Target, the N-terminal domain of carbamoyl-phosphate synthase small subunit from Actinomycetaceae: MSIAVLVTSDGHVFSGRAFGAIGEVVAPAVIDASVADYPRVLASADNGGKIVLFASPHIGNVGIPAPFEPKAVGVVVREVSKVASNWQSKAELEPSLRAAGVVGIEGIDTRALVKLLVKSPDLRVGIFSGTVIDSHDLEEGARIPRDLVNCLQSRVKGAN
Starting binder, a nanobody numbered sequentially from its first residue: EVKLVESGGGLVQPGGSLRLSCAASGSISSFYMIGWYRQTPGKQRDLVADIDSDGSIDYGDSVKGRFTISRDNTKNTVYLQMNSLKPEDTAVYYCYGLDVTSKVYWGQGTQVTVSS

Backbone model:
Amino acid sequence: MSIAVLVTSDGHVFSGRAFGAIGEVVAPAVIDASVADYPRVLASADNGGKIVLFASPHIGNVGIPAPFEPKAVGVVVREVSKVASNWQSKAELEPSLRAAGVVGIEGIDTRALVKLLVKSPDLRVGIFSGTVIDSHDLEEGARIPRDLVNCLQSRVKGAN
Amino acid sequence: EVKLVESGGGLVQPGGSLRLSCAASGSISSFYMIGWYRQTPGKQRDLVADIDSDGSIDYGDSVKGRFTISRDNTKNTVYLQMNSLKPEDTAVYYCYGLDVTSKVYWGQGTQVTVSS
Repeated sequence: MSIAVLVTSDGHVFSGRAFGAIGEVVAPAVIDASVADYPRVLASADNGGKIVLFASPHIGNVGIPAPFEPKAVGVVVREVSKVASNWQSKAELEPSLRAAGVVGIEGIDTRALVKLLVKSPDLRVGIFSGTVIDSHDLEEGARIPRDLVNCLQSRVKGAN
Repeated sequence: EVKLVESGGGLVQPGGSLRLSCAASGSISSFYMIGWYRQTPGKQRDLVADIDSDGSIDYGDSVKGRFTISRDNTKNTVYLQMNSLKPEDTAVYYCYGLDVTSKVYWGQGTQVTVSS
């Protein structure tokens, strides 16, 4: 299981599990509050170059279209319930996102992140997983060291 | 398009109570999240309270235990009961909502003044 970290440009930090592709992405975030078709939302031109935050407690329960060409560069999903339909939908979506290179994170407090974005819609967000995180030997649920947070925040603020 | 209209603000003495209402022009059952922020001059808006579509409620730390949010879907109205009011609660109170299509709505605001 891989740890991922989400950092906002104003310094808020969320720790979770990598979802989809392993990597690093910095982009504007947009909220999707629907209980709908996650692949369609990720493939929408309106979400091009953005990180999509899915606020619903359930991952959408639809199949992957062919062809699937996500325009979003990143994805945030709420912590997944153990309901069988949600598990099946996650199992179909994640490999497609990994193949498409969409960097993601799951298992964070998406309600808190939604509130930040409502208050500050221009907030930039970075999702970080892989070597930059793994080199710190973090455990799930552990506090993220302040110097790492400062480093990641600086990268989020400096990215264009 | 949904409009949010606040009412119930006013002048009240410390220790007093007020009840704010936020009337929506459409169904509030379509909102993922609806609630209240407040703003004092020169500062950013702060969360007061909100309630999401599954009934989960969050309160700002400074109002926890004194304020209660509730909703009435048949009247398309969200209420904020404000008890044990303090001068620090003086602000413009804004109703806000995030609907299922990801649109954010803000009301025009209602002034609450707590003064001895």

The structures and binding effects described here were all calculated; none was measured in an experiment.

### Trial 1: D52E

Asp52 sits in CDR2 of the binder, where it forms a salt bridge with the target's Arg111. The mutation D52E keeps the negative charge but lengthens the side chain by one carbon. How does the variant compare with the starting design?

Result: The two come out level in the prediction, so the starting design stays the best design so far. Glu52 bridges both Arg78 and Arg111 of the target and also packs against Arg111. Nearby, the binder's Tyr32 gains a hydrogen bond to Arg78 and Met33 packs on Val114, but Asp58 loses its salt bridge with Arg111. The gains and the loss may roughly cancel.

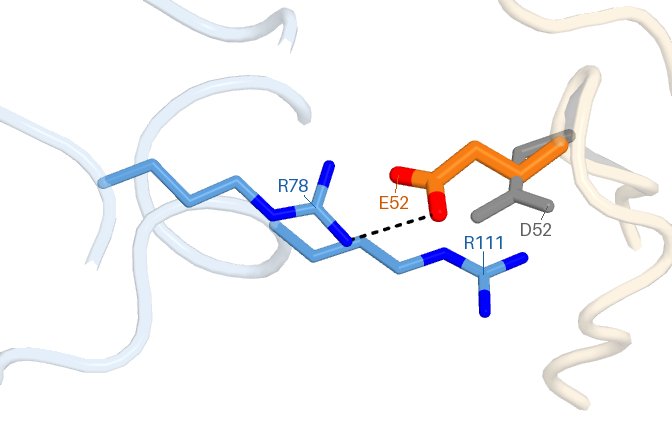
Close-up of D52E, with the old side chain in gray, the new one in orange and target residues Arg78 and Arg111 in blue. Throughout, dashed lines are the polar contacts of just the one model drawn; the description keeps to bonds found in a majority of the models.

### Trial 2: L98F

Leu98, in CDR3, packs on the target's Ile31 and Ala33, a small nonpolar patch. L98F replaces a branched aliphatic side chain with a larger aromatic one. Does the patch accept the change?

Result: The variant comes out behind in the prediction, and the best design so far is unchanged. The model gives no trustworthy placement for Phe98, so its contacts cannot be read. Both side chains are nonpolar, so the greater bulk of Phe is a plausible reason.

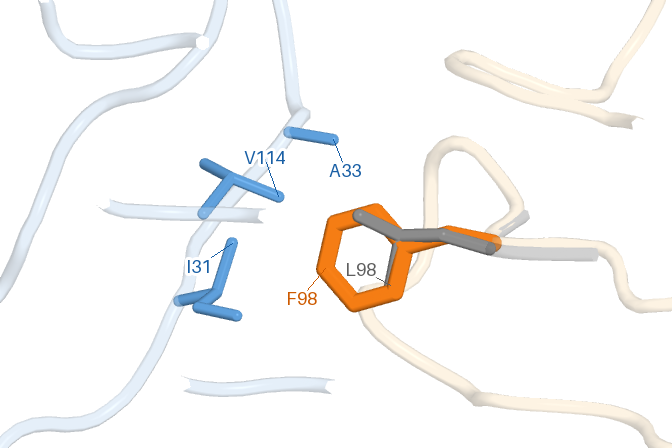
Close-up of L98F beside target residues Ile31, Ala33 and Val114.

### Trial 3: Y32W + S102K

Two binder positions change together. Tyr32, in CDR1, packs on the target's Ala33 and Ala55, and its side chain hydrogen-bonds to the backbone of Ala55. Ser102, in CDR3, uses its side chain to hydrogen-bond to the backbone of Ile31 and Ala33. Y32W brings a bigger aromatic ring, and S102K a long, positively charged chain. What is the combined effect?

Result: The calculation strongly disfavors the pair, and neither mutation is kept. Neither new side chain is placed reliably. Both are larger than the residues they replace, so crowding is possible, but the variant cannot show which mutation does the harm.

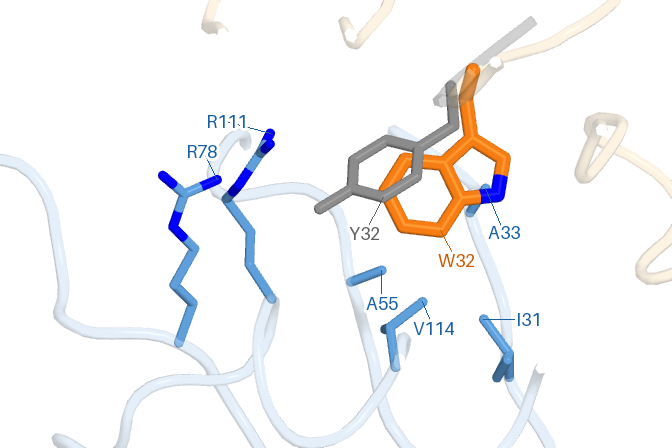
Close-up of Y32W beside target residues Ile31, Ala33, Ala55, Arg78, Arg111 and Val114.

### Trial 4: L98A

Leu98 is again the position in question, with its packing on the target's Ile31 and Ala33. L98A stays nonpolar but cuts the side chain back to a single methyl group. How much does the interface depend on the missing part?

Result: A great deal, by this prediction: the variant is expected to be a much weaker binder, and Leu98 stays. No dependable pose is found for Ala98. The likely reason is that a methyl group is too small to replace the nonpolar surface Leu offers.

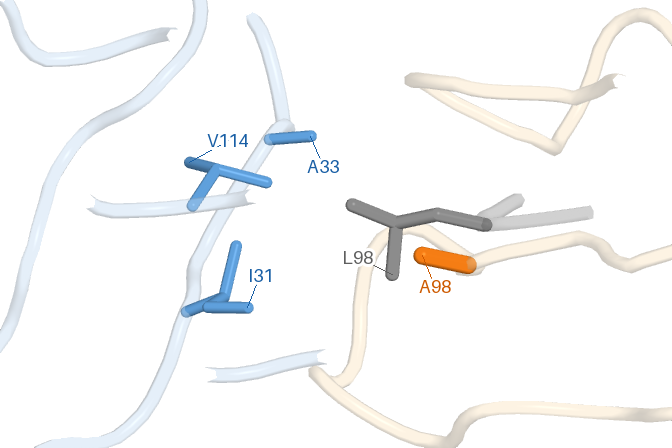
Close-up of L98A beside target residues Ile31, Ala33 and Val114.

### Trial 5: Y32F

Tyr32 packs on the target's Ala33 and Ala55 and hydrogen-bonds through its side chain to the backbone of Ala55. Y32F keeps the aromatic ring and removes only the hydroxyl. Is that hydroxyl worth having?

Result: The variant is favored by the calculation and becomes the best design so far, carrying Phe32 forward. The hydrogen bond is gone, while the ring still packs on Ala33 and Ala55 and now also on Ser56. It seems that a nonpolar ring suits this spot well enough to outweigh the lost hydrogen bond.

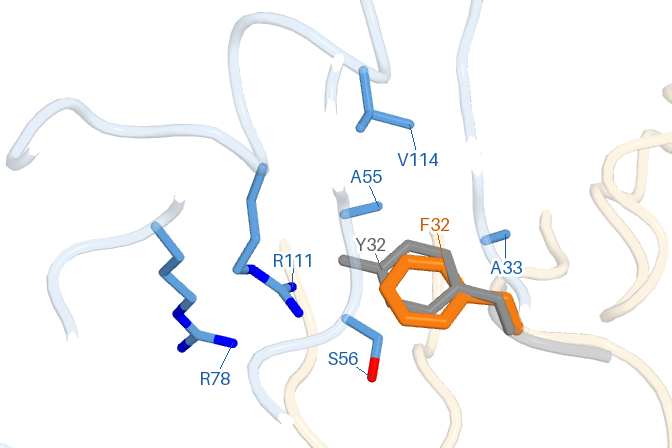
Close-up of Y32F beside target residues Ala33, Ala55, Ser56, Arg78, Arg111 and Val114.

### Trial 6: D52W + S102F

In the Phe32 design, Asp52 packs on the target's Arg111 and forms a salt bridge with it. Ser102 still hydrogen-bonds to the backbone of Ile31 and Ala33. D52W exchanges a small acid for a large, neutral aromatic; S102F exchanges a small polar residue for another aromatic. Where does this leave the variant?

Result: It falls far behind in the prediction, and both original residues remain. Neither aromatic has a pose that can be relied on. Loss of the acid facing Arg111 is one plausible cost and added bulk at position 102 is another; the pair does not separate them.

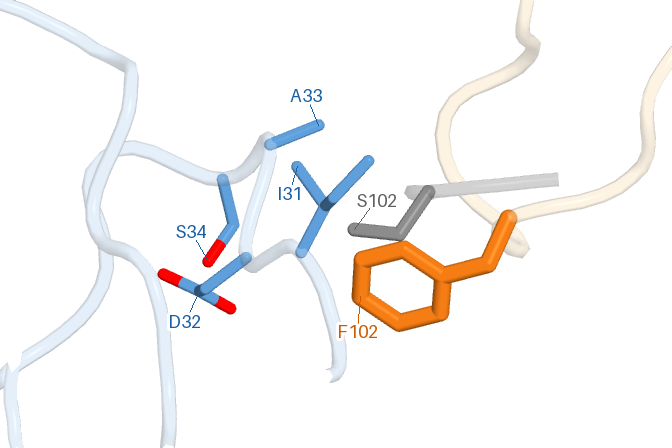
Close-up of S102F beside target residues Ile31, Asp32, Ala33 and Ser34.

### Trial 7: D50Y

Asp50, in CDR2, forms a salt bridge with Lys115 on a helix of the target. D50Y puts a large aromatic side chain there, one that can still hydrogen-bond but is normally uncharged. Can it stand in for the acid?

Result: Apparently not. The variant is expected to be a much weaker binder, and Asp50 is retained. Tyr50 is not placed with confidence. The simplest explanation is the loss of a negative charge opposite a lysine, though the extra size may also matter.

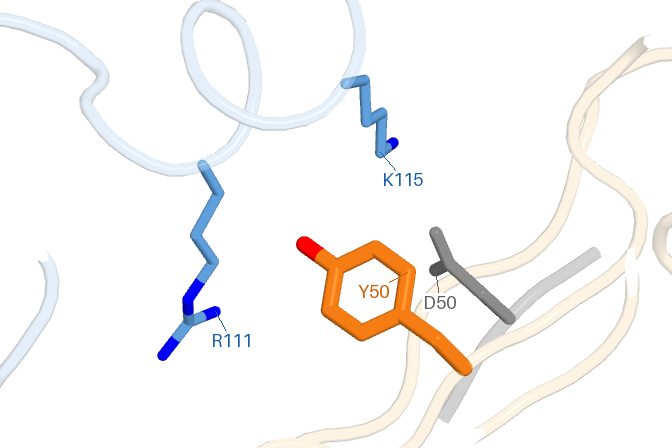
Close-up of D50Y beside target residues Arg111 and Lys115.

### Trial 8: S56P + S102A

Ser56, in CDR2, makes only a marginal contact with the target's Arg111, while Ser102 hydrogen-bonds to the backbone of Ile31 and Ala33. S56P introduces a rigid, ring-closed residue; S102A removes a hydroxyl and leaves a methyl group. What does the pair do?

Result: The calculation disfavors it by a wide margin, and neither mutation is carried forward. Both new residues lack a credible pose. Proline's restriction of the loop and the loss of the Ser102 hydrogen bonds are both possible causes, and neither can be singled out.

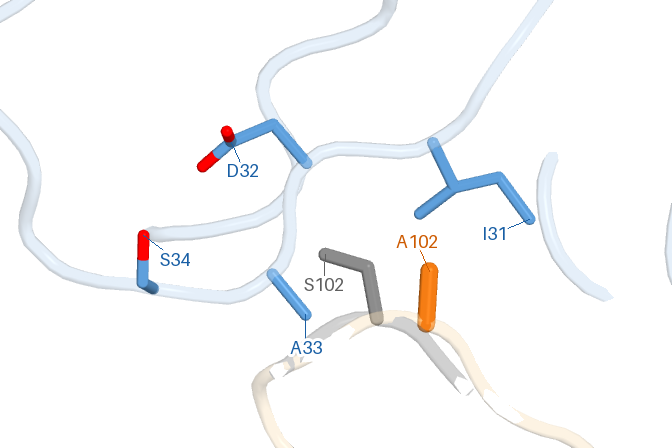
Close-up of S102A beside target residues Ile31, Asp32, Ala33 and Ser34.

### Trial 9: D52E + S56I

D52E returns, now in the Phe32 design and with a partner. Asp52 packs on and salt-bridges the target's Arg111; Ser56 only grazes that same arginine. S56I replaces a small polar side chain with a larger nonpolar one. How does the pair fare?

Result: The variant comes out ahead in the prediction, and both mutations enter the best design so far. Glu52 bridges Arg78 as well as Arg111, and Ile56 packs on Arg111. D52E alone was neutral in the starting design, which hints that Ile56 contributes, perhaps by covering the nonpolar part of the arginine chain. S56I was not tried alone, so the credit stays shared.

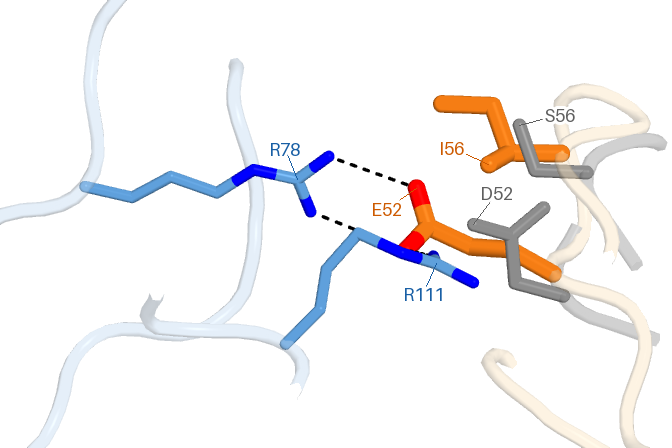
Close-up of D52E + S56I beside target residues Arg78 and Arg111.

### Trial 10: Y96F

Tyr96, in CDR3, packs on Val118, a nonpolar residue on a target helix. Y96F removes the hydroxyl and keeps the ring. Does the calculation register the difference?

Result: Yes; the variant is expected to be a stronger binder, and Phe96 is carried forward. The ring still packs on Val118. Elsewhere, Met33 and Asp50 now pack on Lys115, while Asp58 loses its salt bridge with Arg111 and its packing on Lys115. A fully nonpolar ring probably suits a valine better than one carrying a hydroxyl, although the shifts elsewhere may contribute.

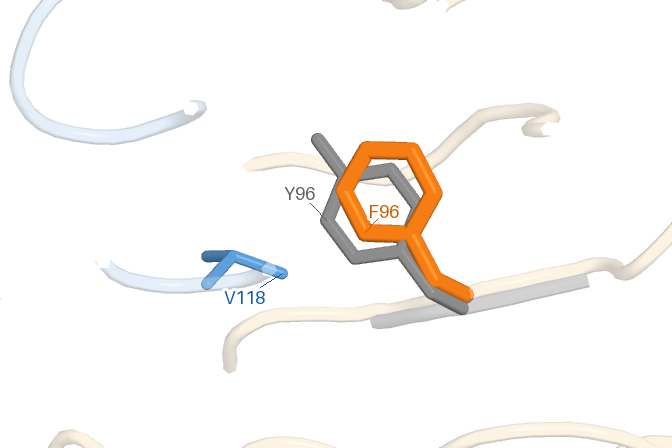
Close-up of Y96F beside target residue Val118.

### Trial 11: D50Q

Asp50 now both packs on the target's Lys115 and forms a salt bridge with it. D50Q offers a polar side chain, slightly longer and without charge. Is polarity enough at this position?

Result: The variant lands far behind in the prediction, so Asp50 stays. The model does not settle on a reliable pose for Gln50. As with Tyr at this position, the missing negative charge is the likely reason: Gln can hydrogen-bond but cannot form a salt bridge with a lysine.

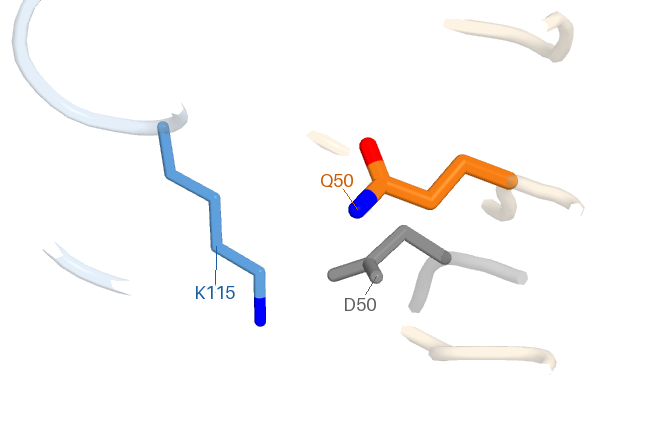
Close-up of D50Q beside target residue Lys115.

### Trial 12: F96L

Phe96 packs on the target's Val118. F96L keeps the position nonpolar but swaps the flat ring for a smaller, branched chain. Does the ring itself matter here?

Result: The calculation sees practically no difference, and Phe96 remains in the best design so far. Leu96 also packs on Val118. Around it, Met33 and Tyr37 move onto Val118 and Asp46 gains a salt bridge with Lys119, while Met33 and Asp50 lose packing on Lys115 and Trp106 loses its packing on Val118. Either nonpolar side chain seems able to serve this contact.

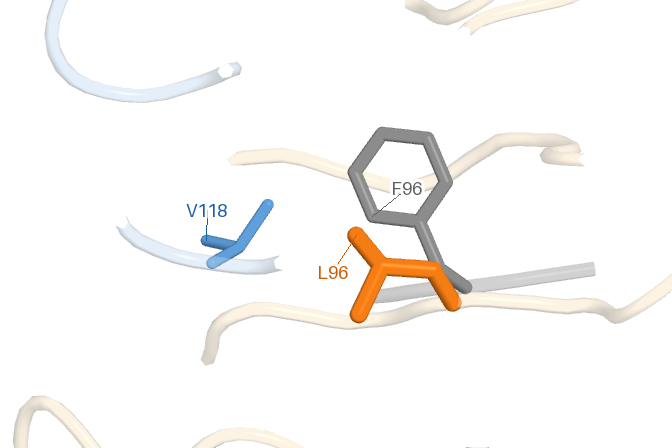
Close-up of F96L beside target residue Val118.

### Trial 13: S102D

Ser102 still hydrogen-bonds through its side chain to the backbone of the target's Ile31 and Ala33. S102D keeps a hydrogen-bonding side chain but makes it larger and negatively charged. What becomes of the contact?

Result: The variant is strongly disfavored by the calculation, and Ser102 stays. Asp102 packs on Val30 and Ile31 and keeps a hydrogen bond to the backbone of Ile31, but the one to Ala33 is lost. A charge set against nonpolar side chains is a plausible cost, and the contacts that remain do not make up for it.

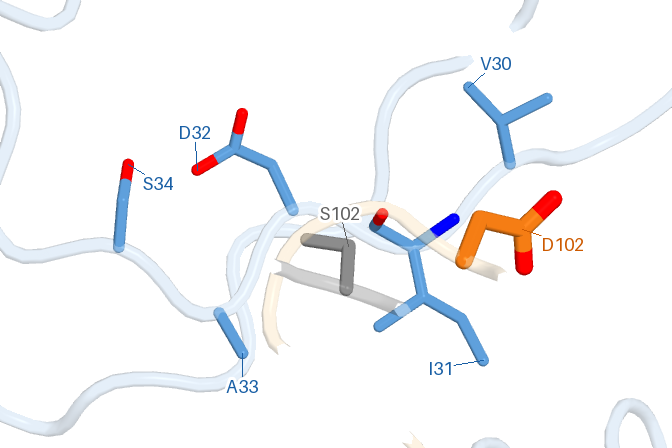
Close-up of S102D beside target residues Val30, Ile31, Asp32, Ala33 and Ser34.

### Trial 14: S102G

Once more the residue is Ser102, with its side-chain hydrogen bonds to the backbone of Ile31 and Ala33. S102G removes the side chain altogether. Can the loop do without it?

Result: The variant comes out ahead in the prediction, and Gly102 joins the best design so far. Gly102 itself has only a slight contact with Ile31. Elsewhere, Val100 adds a backbone-to-backbone hydrogen bond with Ala33, Tyr37 packs on Val118 and Asp58 regains its salt bridge with Arg111; Met33 loses its packing on Lys115 and Leu98 its packing on Ala33. Having no side chain may let CDR3 settle more closely against the target.

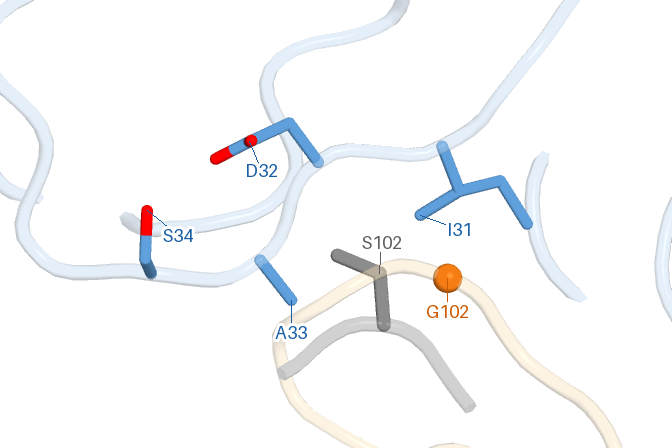
Close-up of S102G beside target residues Ile31, Asp32, Ala33 and Ser34.

### Trial 15: F32Y + E52D

This pair restores two starting residues in the current design. Phe32 packs on the target's Ala33 and Ala55; Glu52 salt-bridges Arg78 and packs on Arg111. F32Y adds a hydroxyl, and E52D shortens the acid. Which way does the balance move?

Result: The variant is expected to be a weaker binder, and Phe32 and Glu52 stay. Tyr32 recovers its hydrogen bond to the backbone of Ala55, and Asp52 bridges Arg111 but no longer Arg78. The backbone hydrogen bond from the binder's Arg45 to Lys119 also disappears. The shorter acid's loss of Arg78 may matter, but the two mutations are not separated here.

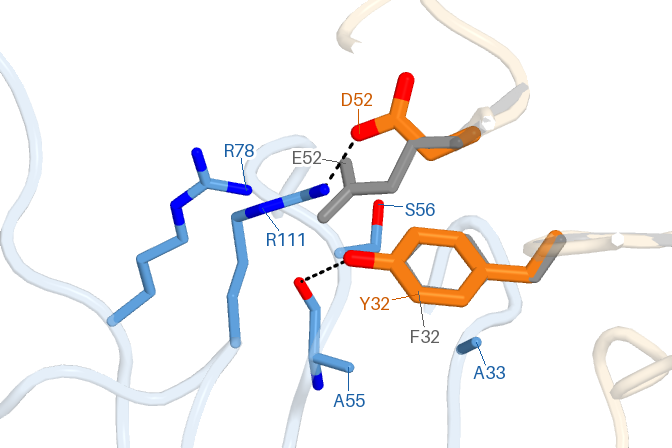
Close-up of F32Y + E52D beside target residues Ala33, Ala55, Ser56, Arg78 and Arg111.

### Trial 16: G102I

Gly102 lies close to the target's Ile31 with hardly any contact. G102I adds a bulky, branched, nonpolar side chain beside a nonpolar neighbor. Is there room for it?

Result: The prediction puts the variant far behind, and Gly102 is kept. Ile102 receives no dependable pose. Since its nonpolar character should suit Ile31, its size is the more likely problem.

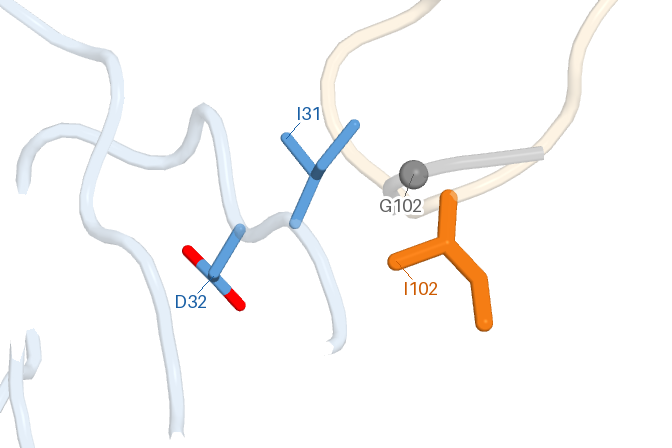
Close-up of G102I beside target residues Ile31 and Asp32.

### Trial 17: G102M

Gly102 and its faint contact with Ile31 are tested again. G102M also adds a nonpolar side chain, but one that is long and flexible rather than branched. Does flexibility change the answer?

Result: It does not; the calculation disfavors this variant heavily too, and Gly102 remains. Met102 is not confidently placed either. Bulk again looks like the likely obstacle, even when the chain can bend.

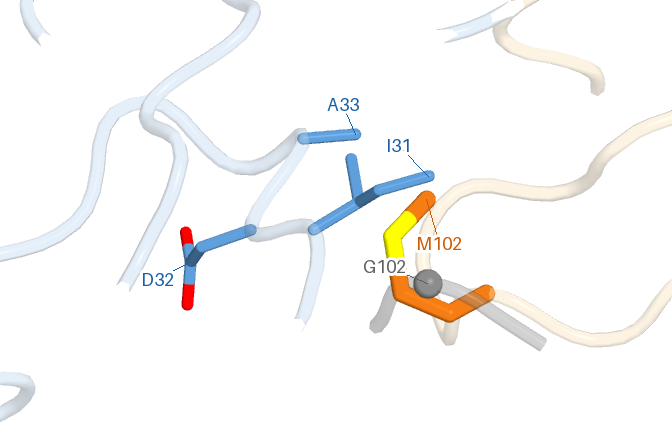
Close-up of G102M beside target residues Ile31, Asp32 and Ala33.

### The final design

The overall best is the design from trial 14, carrying Y32F + D52E + S56I + Y96F + S102G. It is predicted to bind far better than the starting design.

Final binder: EVKLVESGGGLVQPGGSLRLSCAASGSISSFFMIGWYRQTPGKQRDLVADIESDGIIDYGDSVKGRFTISRDNTKNTVYLQMNSLKPEDTAVYYCFGLDVTGKVYWGQGTQVTVSS

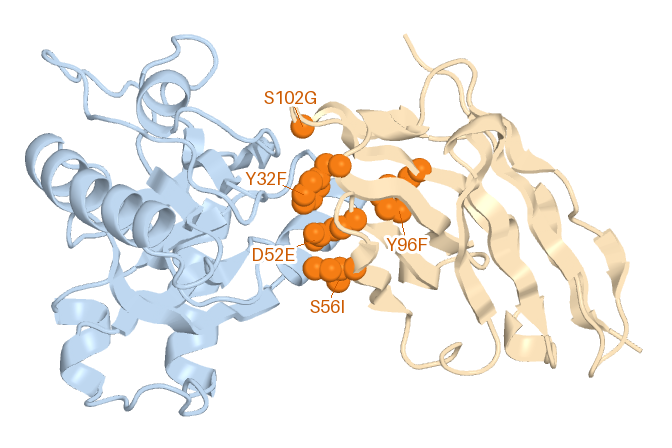
The whole final complex, with the target in pale blue, the binder in pale orange and the side chains that differ from the start as orange spheres.

### What this target wants from a binder

The predictions favor acids in CDR2 facing the target's basic residues. Position 50 needs Asp against Lys115, since neither Tyr nor Gln replaces it. At position 52, Glu can reach Arg78 as well as Arg111, though alone it was only level with Asp. Ile56 probably helps by packing on Arg111, but it was tried only alongside D52E.

The nonpolar patches call for nonpolar side chains of the right size. Leu98 suits Ile31 better than Phe or Ala does. Position 96 favors Phe over Tyr against Val118, with Leu about equal to Phe. Position 32 favors Phe over Tyr near Ala33 and Ala55; Trp there was tried only alongside S102K, so its own effect is unknown.

Position 102 is best left as Gly. Asp, Ile and Met are each strongly disfavored there on their own, and Lys, Phe and Ala appeared only in pairs that failed in the prediction. The things to avoid are therefore added side chains at position 102, loss of the acid at position 50, and either trimming or enlarging Leu98.